Designing a minibinder against a Caudoviricetes minor capsid protein

The target is a minor capsid protein from an unclassified member of the Caudoviricetes, the tailed phages. Its sequence may represent a single domain of the protein.

Target sequence: MRESILVLYSANDLTSLSAKERMLNFLKASATSDIKYEKQTRNSYEVDFENGNRIIALPIGTPIRGMRVTHLFLAKEIFSLGNIEDYIADWCIPNMATQDMYSGVSPNDRTYVFELKNGLLNLDFYQIIVDESKN

Starting binder, 91 residues: MSEYKKLLKKSPEEVVEFVREQVKKQGKSEKDVAGAVLLLLGVLAYAQPEKAEKYSEMIKEVAKEFGLKVIGKSLTEEEFAEYIAEKKKEQ

Computed backbone of the complex, before any changes:
Amino acid sequence: MRESILVLYSANDLTSLSAKERMLNFLKASATSDIKYEKQTRNSYEVDFENGNRIIALPIGTPIRGMRVTHLFLAKEIFSLGNIEDYIADWCIPNMATQDMYSGVSPNDRTYVFELKNGLLNLDFYQIIVDESKN
Amino acid sequence: MSEYKKLLKKSPEEVVEFVREQVKKQGKSEKDVAGAVLLLLGVLAYAQPEKAEKYSEMIKEVAKEFGLKVIGKSLTEEEFAEYIAEKKKEQ
């Protein structure tokens, strides 16, 4: 099943840019397929893998119409910007994959907040599981 | 405008009703709809740290209603590498 990873960062924050670069390097090093295509523009970075997986990094605020998102990585520095919750609600949540292998898999289990601590990544997220004590 | 923006001003009880309405309206599973709502609440906790306890309690209340348990995790780079390796084995 094809993964489509979206990395969001603050383009005007040097700490966020550094965190984004390390996050991208980590994701590429963790990939199980060779790179097919890689493109860097002023406002985006994209890598497509031979197995059909992709990673896209965009500055926060970029419209993402019609983009299928399986995993979301959010640089912690974007949360100091006004209206981040509106952006997440308008652009991220509607594009999160909900079909096939992602049916019944919570978007929270596929969304991570990342930052650098002493030059290394730290990732926060909420894992959501079925509460077996109730059923 | 996204239906999920309406959550910003709701009580936990109103959020639960919103999830139930969206399940019926969208034809998606409760876990998918509740998960999206919980993601937005988690974003609010990060965006408004002075209100983080409020949103954490709302996350717990909403998750409980839908038979879900929410576990917050903070992983180092090495721990995350191990975590994603384990997730790949489950596929």

The site has two main parts. The target strand from L121 to V130 pairs with the binder's strand 1, while binder helix 5 lies against target F26 and F125. Nearby, binder helices 1 and 3 cover a nonpolar surface that includes target F79, I88, A89 and I93, bordered by the acidic E85, D86 and D90. All structures and binding effects described here are computed, and none has been measured. Each mutant is made from the running best and compared with it.

Mutant 1. K73L has a neutral predicted effect. In binder strand 1, the lysine pairs its backbone with target F125, rests against F125 and Q127, and hydrogen bonds to Q127. Leucine keeps the pairing and the packing but cannot make the side-chain hydrogen bond, which therefore seems dispensable. The starting design remains the running best.

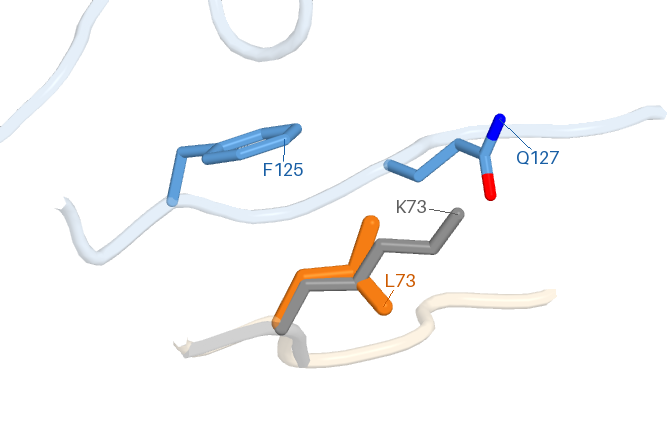
Binder K73L beside target F125 and Q127, with the old side chain in gray, the new one in orange and target residues in blue. In every panel, a dashed line is a polar contact in that particular model; a bond that most other predictions lack is treated as absent in the text.

Mutant 2. For A47R with L75H, the predicted effect is negative. Binder A47, in helix 3, touches only target F79. Arginine reaches further, forming a salt bridge with target E85 and hydrogen bonds to the backbone of L81 and G82. In the binder strand, H75 keeps its backbone pairing with target L123 but gives up the leucine's packing on F125, and binder K69, V70 and K73 also lose packing. The looser strand may outweigh the new polar contacts, though the two mutations cannot be separated. Both are dropped.

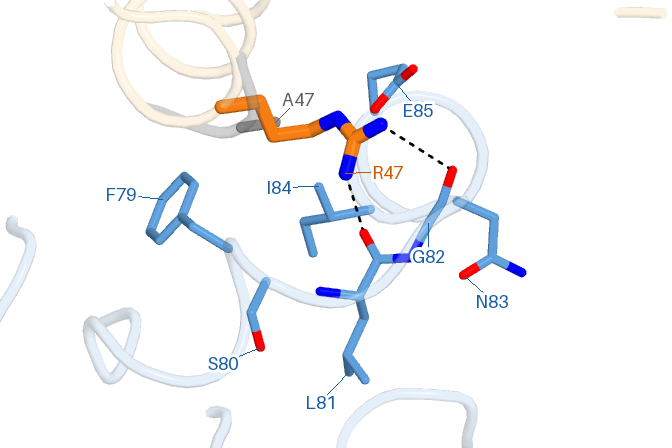
Binder A47R with the target segment from F79 to E85.

Mutant 3. K5L and E77G together leave predicted binding about the same. In binder helix 1, L5 trades the lysine's salt bridge with target D90 for packing along E85, D86 and A89. In binder helix 5, G77 loses a salt bridge with target R22 and packing on F26 and L121, retaining just its backbone bond to L121. New contacts elsewhere, including a salt bridge from binder K87 to target D109, may compensate. The running best is unchanged.

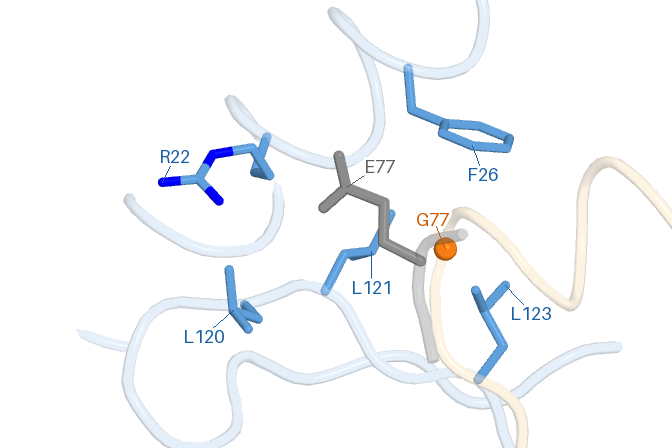
Binder E77G near target R22, F26 and L121.

Mutant 4. The predicted effect of K5L with L39F is neutral. Binder L5 again lacks the bridge to target D90 and lies against D86 and A89. In helix 3, F39 keeps the leucine's contacts with target I93, P107, N108 and T111, adding I88 and a backbone hydrogen bond to N108, while neighboring binder L40 loses target A89. The ring is accommodated without a net gain, and neither mutation is kept.

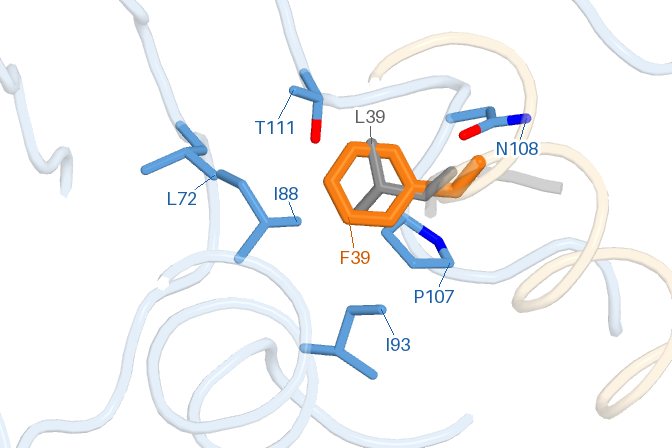
Binder L39F among target I88, I93, P107, N108 and T111.

Mutant 5. S29H, A47W and S74R have a strongly negative predicted effect. The mutant cannot be placed reliably on the target, so there are no new contacts to interpret. Beforehand, binder loop residue S29 has no stable contact, A47 sits against target F79, and S74 hydrogen bonds to target N122 and D124. Crowding by the much larger residues at 47 or 74 is plausible but unproven. All three are discarded.

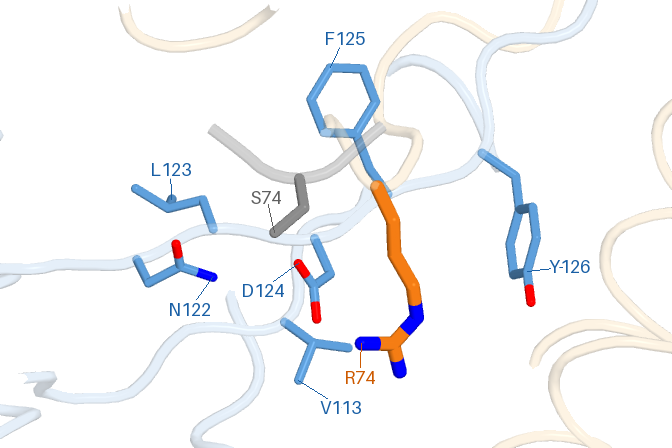
Binder S74R near target N122 and D124, with the mutant superimposed on the earlier design's pose.

Mutant 6. With L8F and D32L, the predicted effect is positive. Binder F8, in helix 1, lies against target E85 as the leucine did, but offers a broader surface. In helix 3, L32 replaces the aspartate's hydrogen bond to the backbone of target G104 with packing on T98. Burying more nonpolar surface could explain the gain, although either mutation might be responsible. Both are carried forward in the new running best.

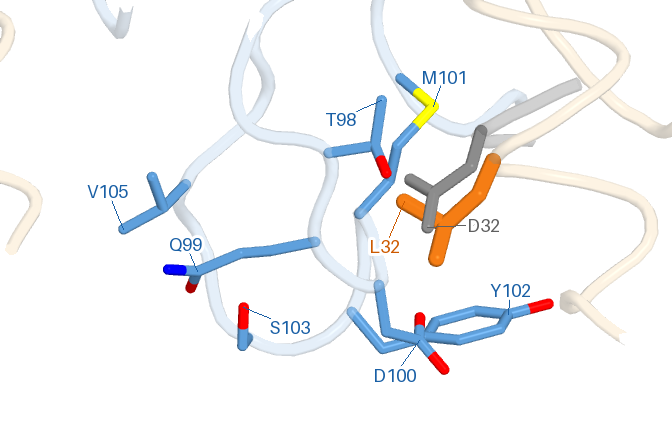
Binder D32L beside the target loop containing T98, M101 and V105.

Mutant 7. Combining L38Y, A47R and I84V gives a strongly negative predicted effect. In binder helix 3, Y38 packs on target Y126 where the leucine met I128. R47 bridges to target E85 but loses the alanine's contact with F79, and binder Y46 loses target V113. Binder position 84 makes no lasting target contact as either residue. Disturbed packing along helix 3 is a possible cause, and A47R has now appeared in two unfavorable combinations without being tested alone. The running best stays.

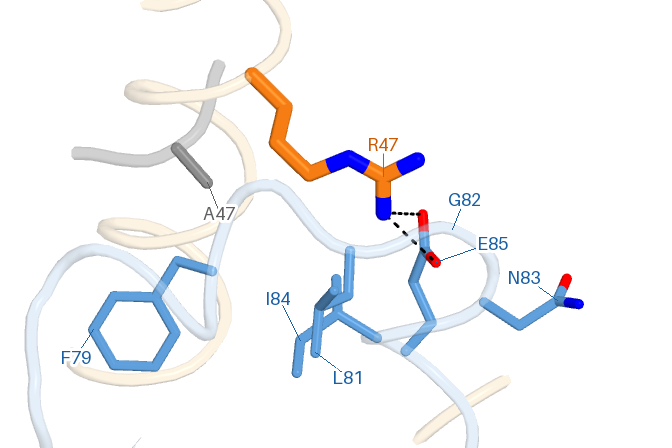
Binder A47R near target F79 and E85, with the old binder superimposed on the new pose.

Mutant 8. K87R makes little predicted difference. In the running best, this lysine in binder helix 5 forms a salt bridge with target D109, whereas arginine sits near the similarly charged target R110. That exchange looks unfavorable, so the neutral result suggests that these charges contribute little. The lysine is retained.

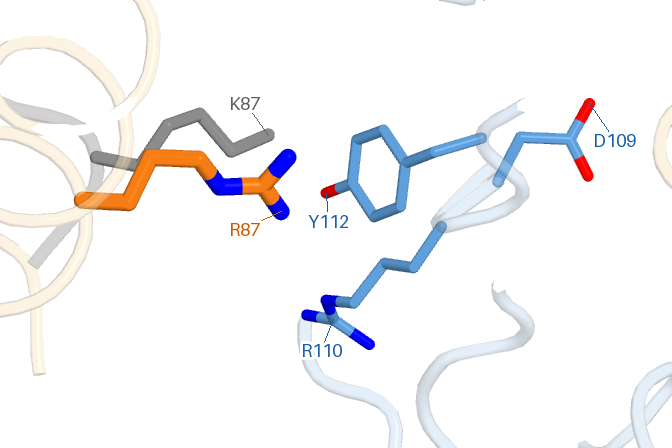
Binder K87R with target D109, R110 and Y112.

Mutant 9. K31W with A81I is neutral in predicted effect. Binder K31, in helix 3, has no persistent target contact, and tryptophan reaches target S106 and P107. In binder helix 5, I81 rests on target F26 just as alanine does, while elsewhere binder K5 loses its packing on target D86. Extra bulk is tolerated but brings no evident benefit, and neither mutation is adopted.

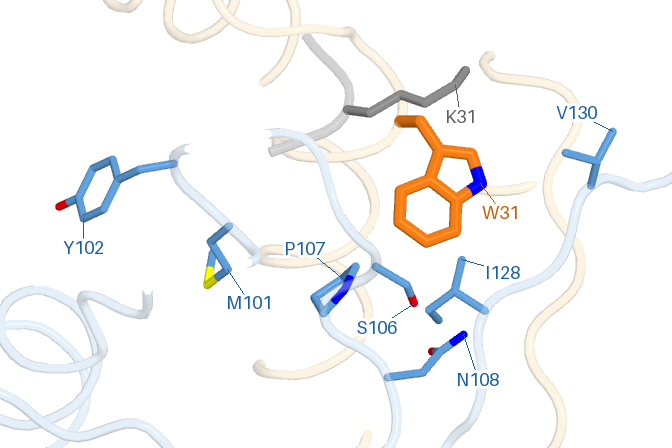
Binder K31W near target S106 and P107.

Mutant 10. For K31E, V70M and L75Y, the prediction is essentially unchanged. Binder E31 only grazes target Y102. In the binder strand, M70 preserves the valine's contact with target Y126, and Y75 preserves both the pairing with L123 and the packing on F125. Unlike the histidine of mutant 2, tyrosine still covers F125, which may be what position 75 needs. The running best stands.

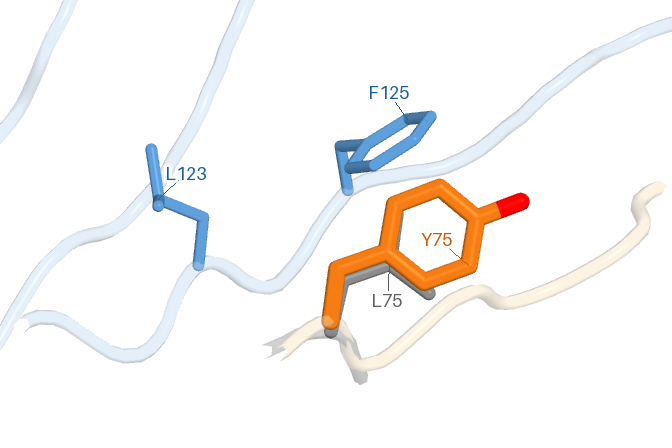
Binder L75Y against target L123 and F125.

Mutant 11. L32Y has no clear predicted effect. The tyrosine keeps the leucine's contact with target T98 and extends to P107, but further along helix 3, binder A47 loses target F79. The gain and loss may cancel, and leucine stays.

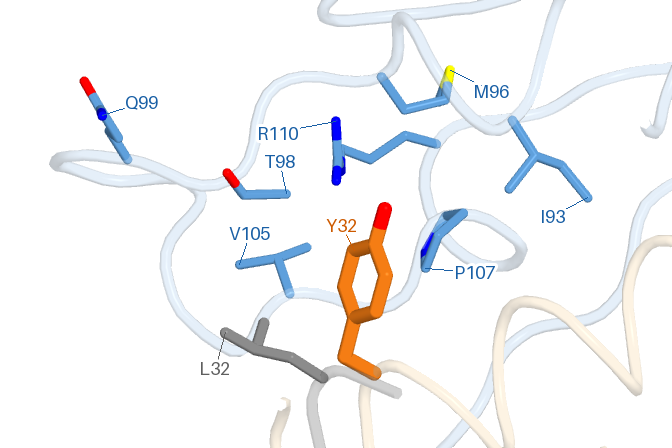
Binder L32Y near target T98 and P107.

Mutant 12. The predicted effect of A36I, L39A and K73L is positive. In binder helix 3, A36 only brushes target I93, while isoleucine packs on P94. One turn along, A39 still touches target I93 and exchanges T111 for N108, and binder V43 gains target L74. Binder L73 keeps its pairing and packing with target F125 but no longer touches Q127. Since K73L alone is neutral in the starting design, the gain may come from redistributing bulk along helix 3, though this is not isolated. All three enter the running best.

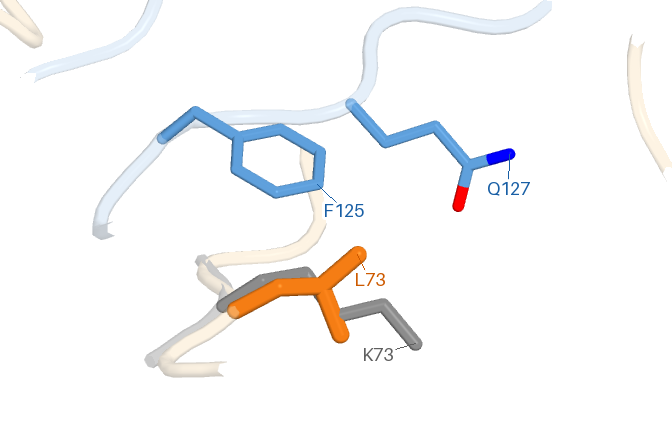
Binder K73L with target F125 and Q127.

Mutant 13. S74D gives a negative predicted effect. The serine in binder strand 1 hydrogen bonds to target N122 and D124. Aspartate keeps the bond to N122 and gains a salt bridge with target K117, but it places a negative charge against D124. Binder A39, L40 and Y46 also lose some packing. Repulsion and the lost hydrogen bond probably outweigh the new bridge, and serine is kept.

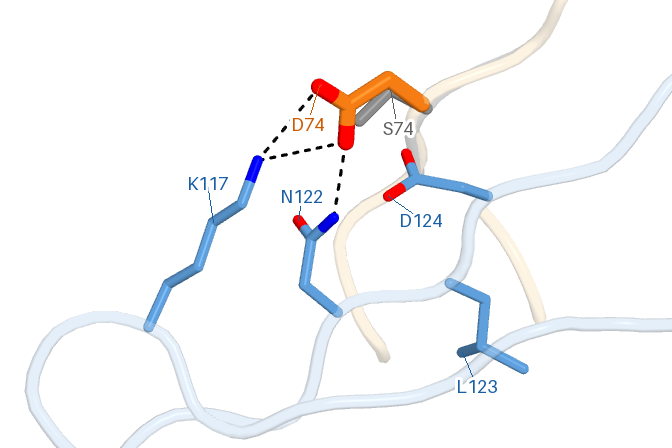
Binder S74D among target K117, N122 and D124.

Mutant 14. For K5M, the predicted effect is negative. Binder K5 lies against target D86 and forms a salt bridge with D90, while methionine loses both and merely skims A89. The bridge alone may not explain this, because the K5L combinations also lack it and are neutral. Leucine does keep packing on D86 and A89 in those earlier designs, so methionine may suffer from providing neither charge pairing nor close packing. Lysine remains.

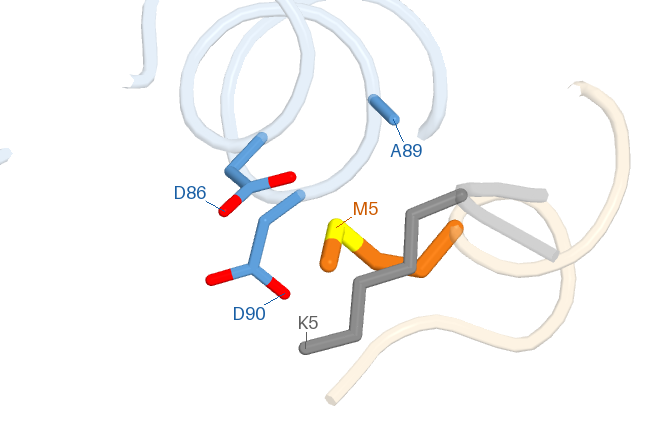
Binder K5M near target D86, A89 and D90.

Mutant 15. Y46I has a positive predicted effect. In the running best, this tyrosine in binder helix 3 touches target D124 and Y126. Isoleucine keeps both and adds V113 and F125. The compact, branched side chain appears to fit the nonpolar face of the target's strands better than a long ring with a hydroxyl. As the only mutation, it accounts for the gain, and it joins the running best.

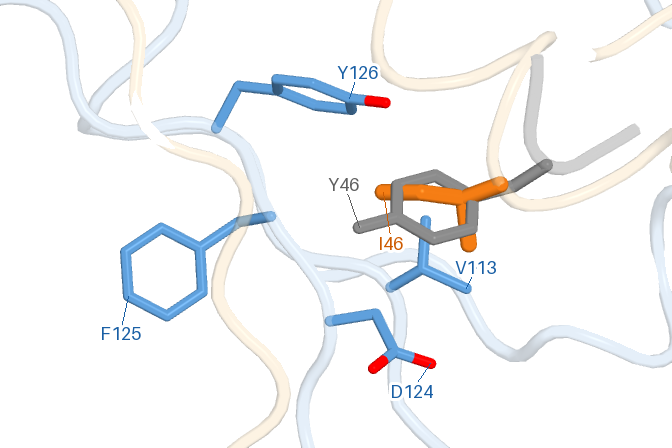
Binder Y46I against target V113, D124, F125 and Y126.

Mutant 16. Together, I46H, Q48K and S74H have a negative predicted effect. Binder H46 loses target V113 and F125, leaving the same partners that tyrosine had. In the following loop, K48 replaces the glutamine's hydrogen bond and packing on target E85 with a salt bridge, and bonds to the F79 backbone. Binder H74 hydrogen bonds to target K117 and D124 but loses N122. Poorer packing at 46 would agree with mutant 15, although the other mutations may contribute. None is retained.

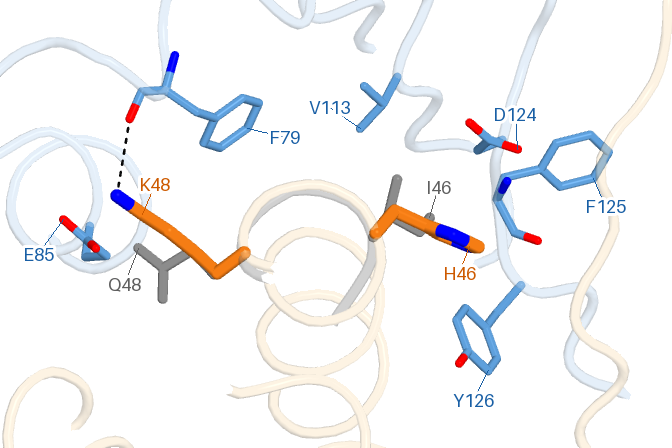
Binder I46H and Q48K with target F79, E85, V113 and D124 to Y126.

Mutant 17. A47N, K64R and E90K come out neutral in the prediction. Binder N47 stays against target F79 and adds a hydrogen bond to K76, while binder L44 and Q48 lose packing on target F79 and E85, respectively. In binder helix 4, R64 loses the lysine's faint contact with target K134, and binder position 90 has no regular contact either way. A modest polar residue seems acceptable at 47, but the running best does not change.

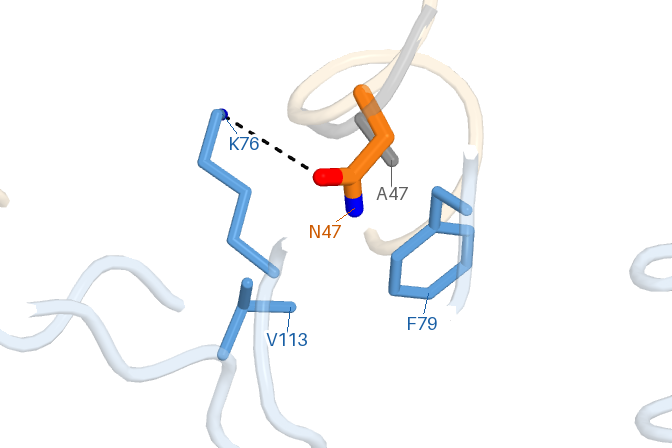
Binder A47N near target K76, F79 and V113.

Mutant 18. With L73F, the predicted effect is neutral. The binder's phenylalanine keeps the pairing and packing with target F125 and adds contact with Q127. Lysine, leucine and phenylalanine all preserve the same backbone bond, which appears to matter more than the side chain here. Leucine is kept.

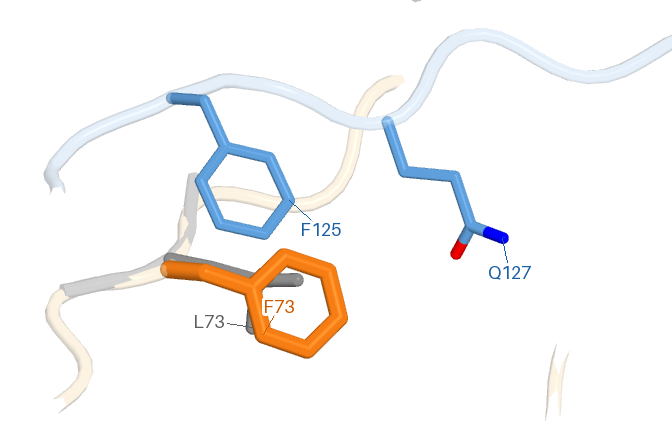
Binder L73F beside target F125 and Q127.

The best design overall is mutant 15, carrying L8F, D32L, A36I, L39A, Y46I and K73L. It is predicted to bind far better than the starting design, and its interface is modelled with confidence.

Final sequence: MSEYKKLFKKSPEEVVEFVREQVKKQGKSEKLVAGIVLALLGVLAIAQPEKAEKYSEMIKEVAKEFGLKVIGLSLTEEEFAEYIAEKKKEQ

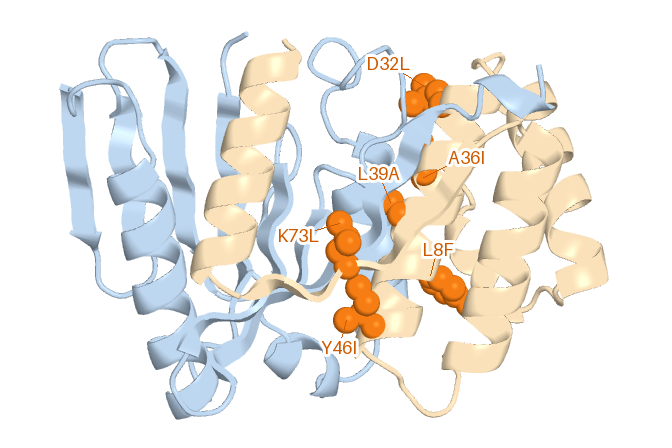
The whole final complex, with the target in pale blue, the binder in pale orange and side chains that differ from the start as orange spheres.

For this target, the predictions favor a binder strand whose backbone pairs along target L121 to D131, flanked by well-fitted nonpolar helices. On the strand, binder position 73 accepts varied side chains, 74 suits a small, uncharged hydrogen-bonding residue facing target N122 and D124, and 75 suits leucine or tyrosine over F125. Binder F80 sits among target F26, F73, Y112, L123 and F125, though its importance is untested.

On helix 3, the clearest predicted preference is isoleucine at 46, against target V113 and F125. The favored combinations also place leucine at 32 against target T98, isoleucine at 36 against P94 and alanine at 39 against I93, with L38, L40, V43 and L44 completing the nonpolar face. On helix 1, they put phenylalanine at 8 against target E85 and A89 and keep lysine at 5 beside D86 and D90.

The predictions argue against aspartate at binder 74 and methionine at 5. Less certainly, because these appear only in combinations, they disfavor arginine or tryptophan at 47, tyrosine at 38, histidine at 46 or 75, and large residues at 74. No mutant that introduces a salt bridge at a mutated position improves predicted binding, so close nonpolar fit looks like the better route.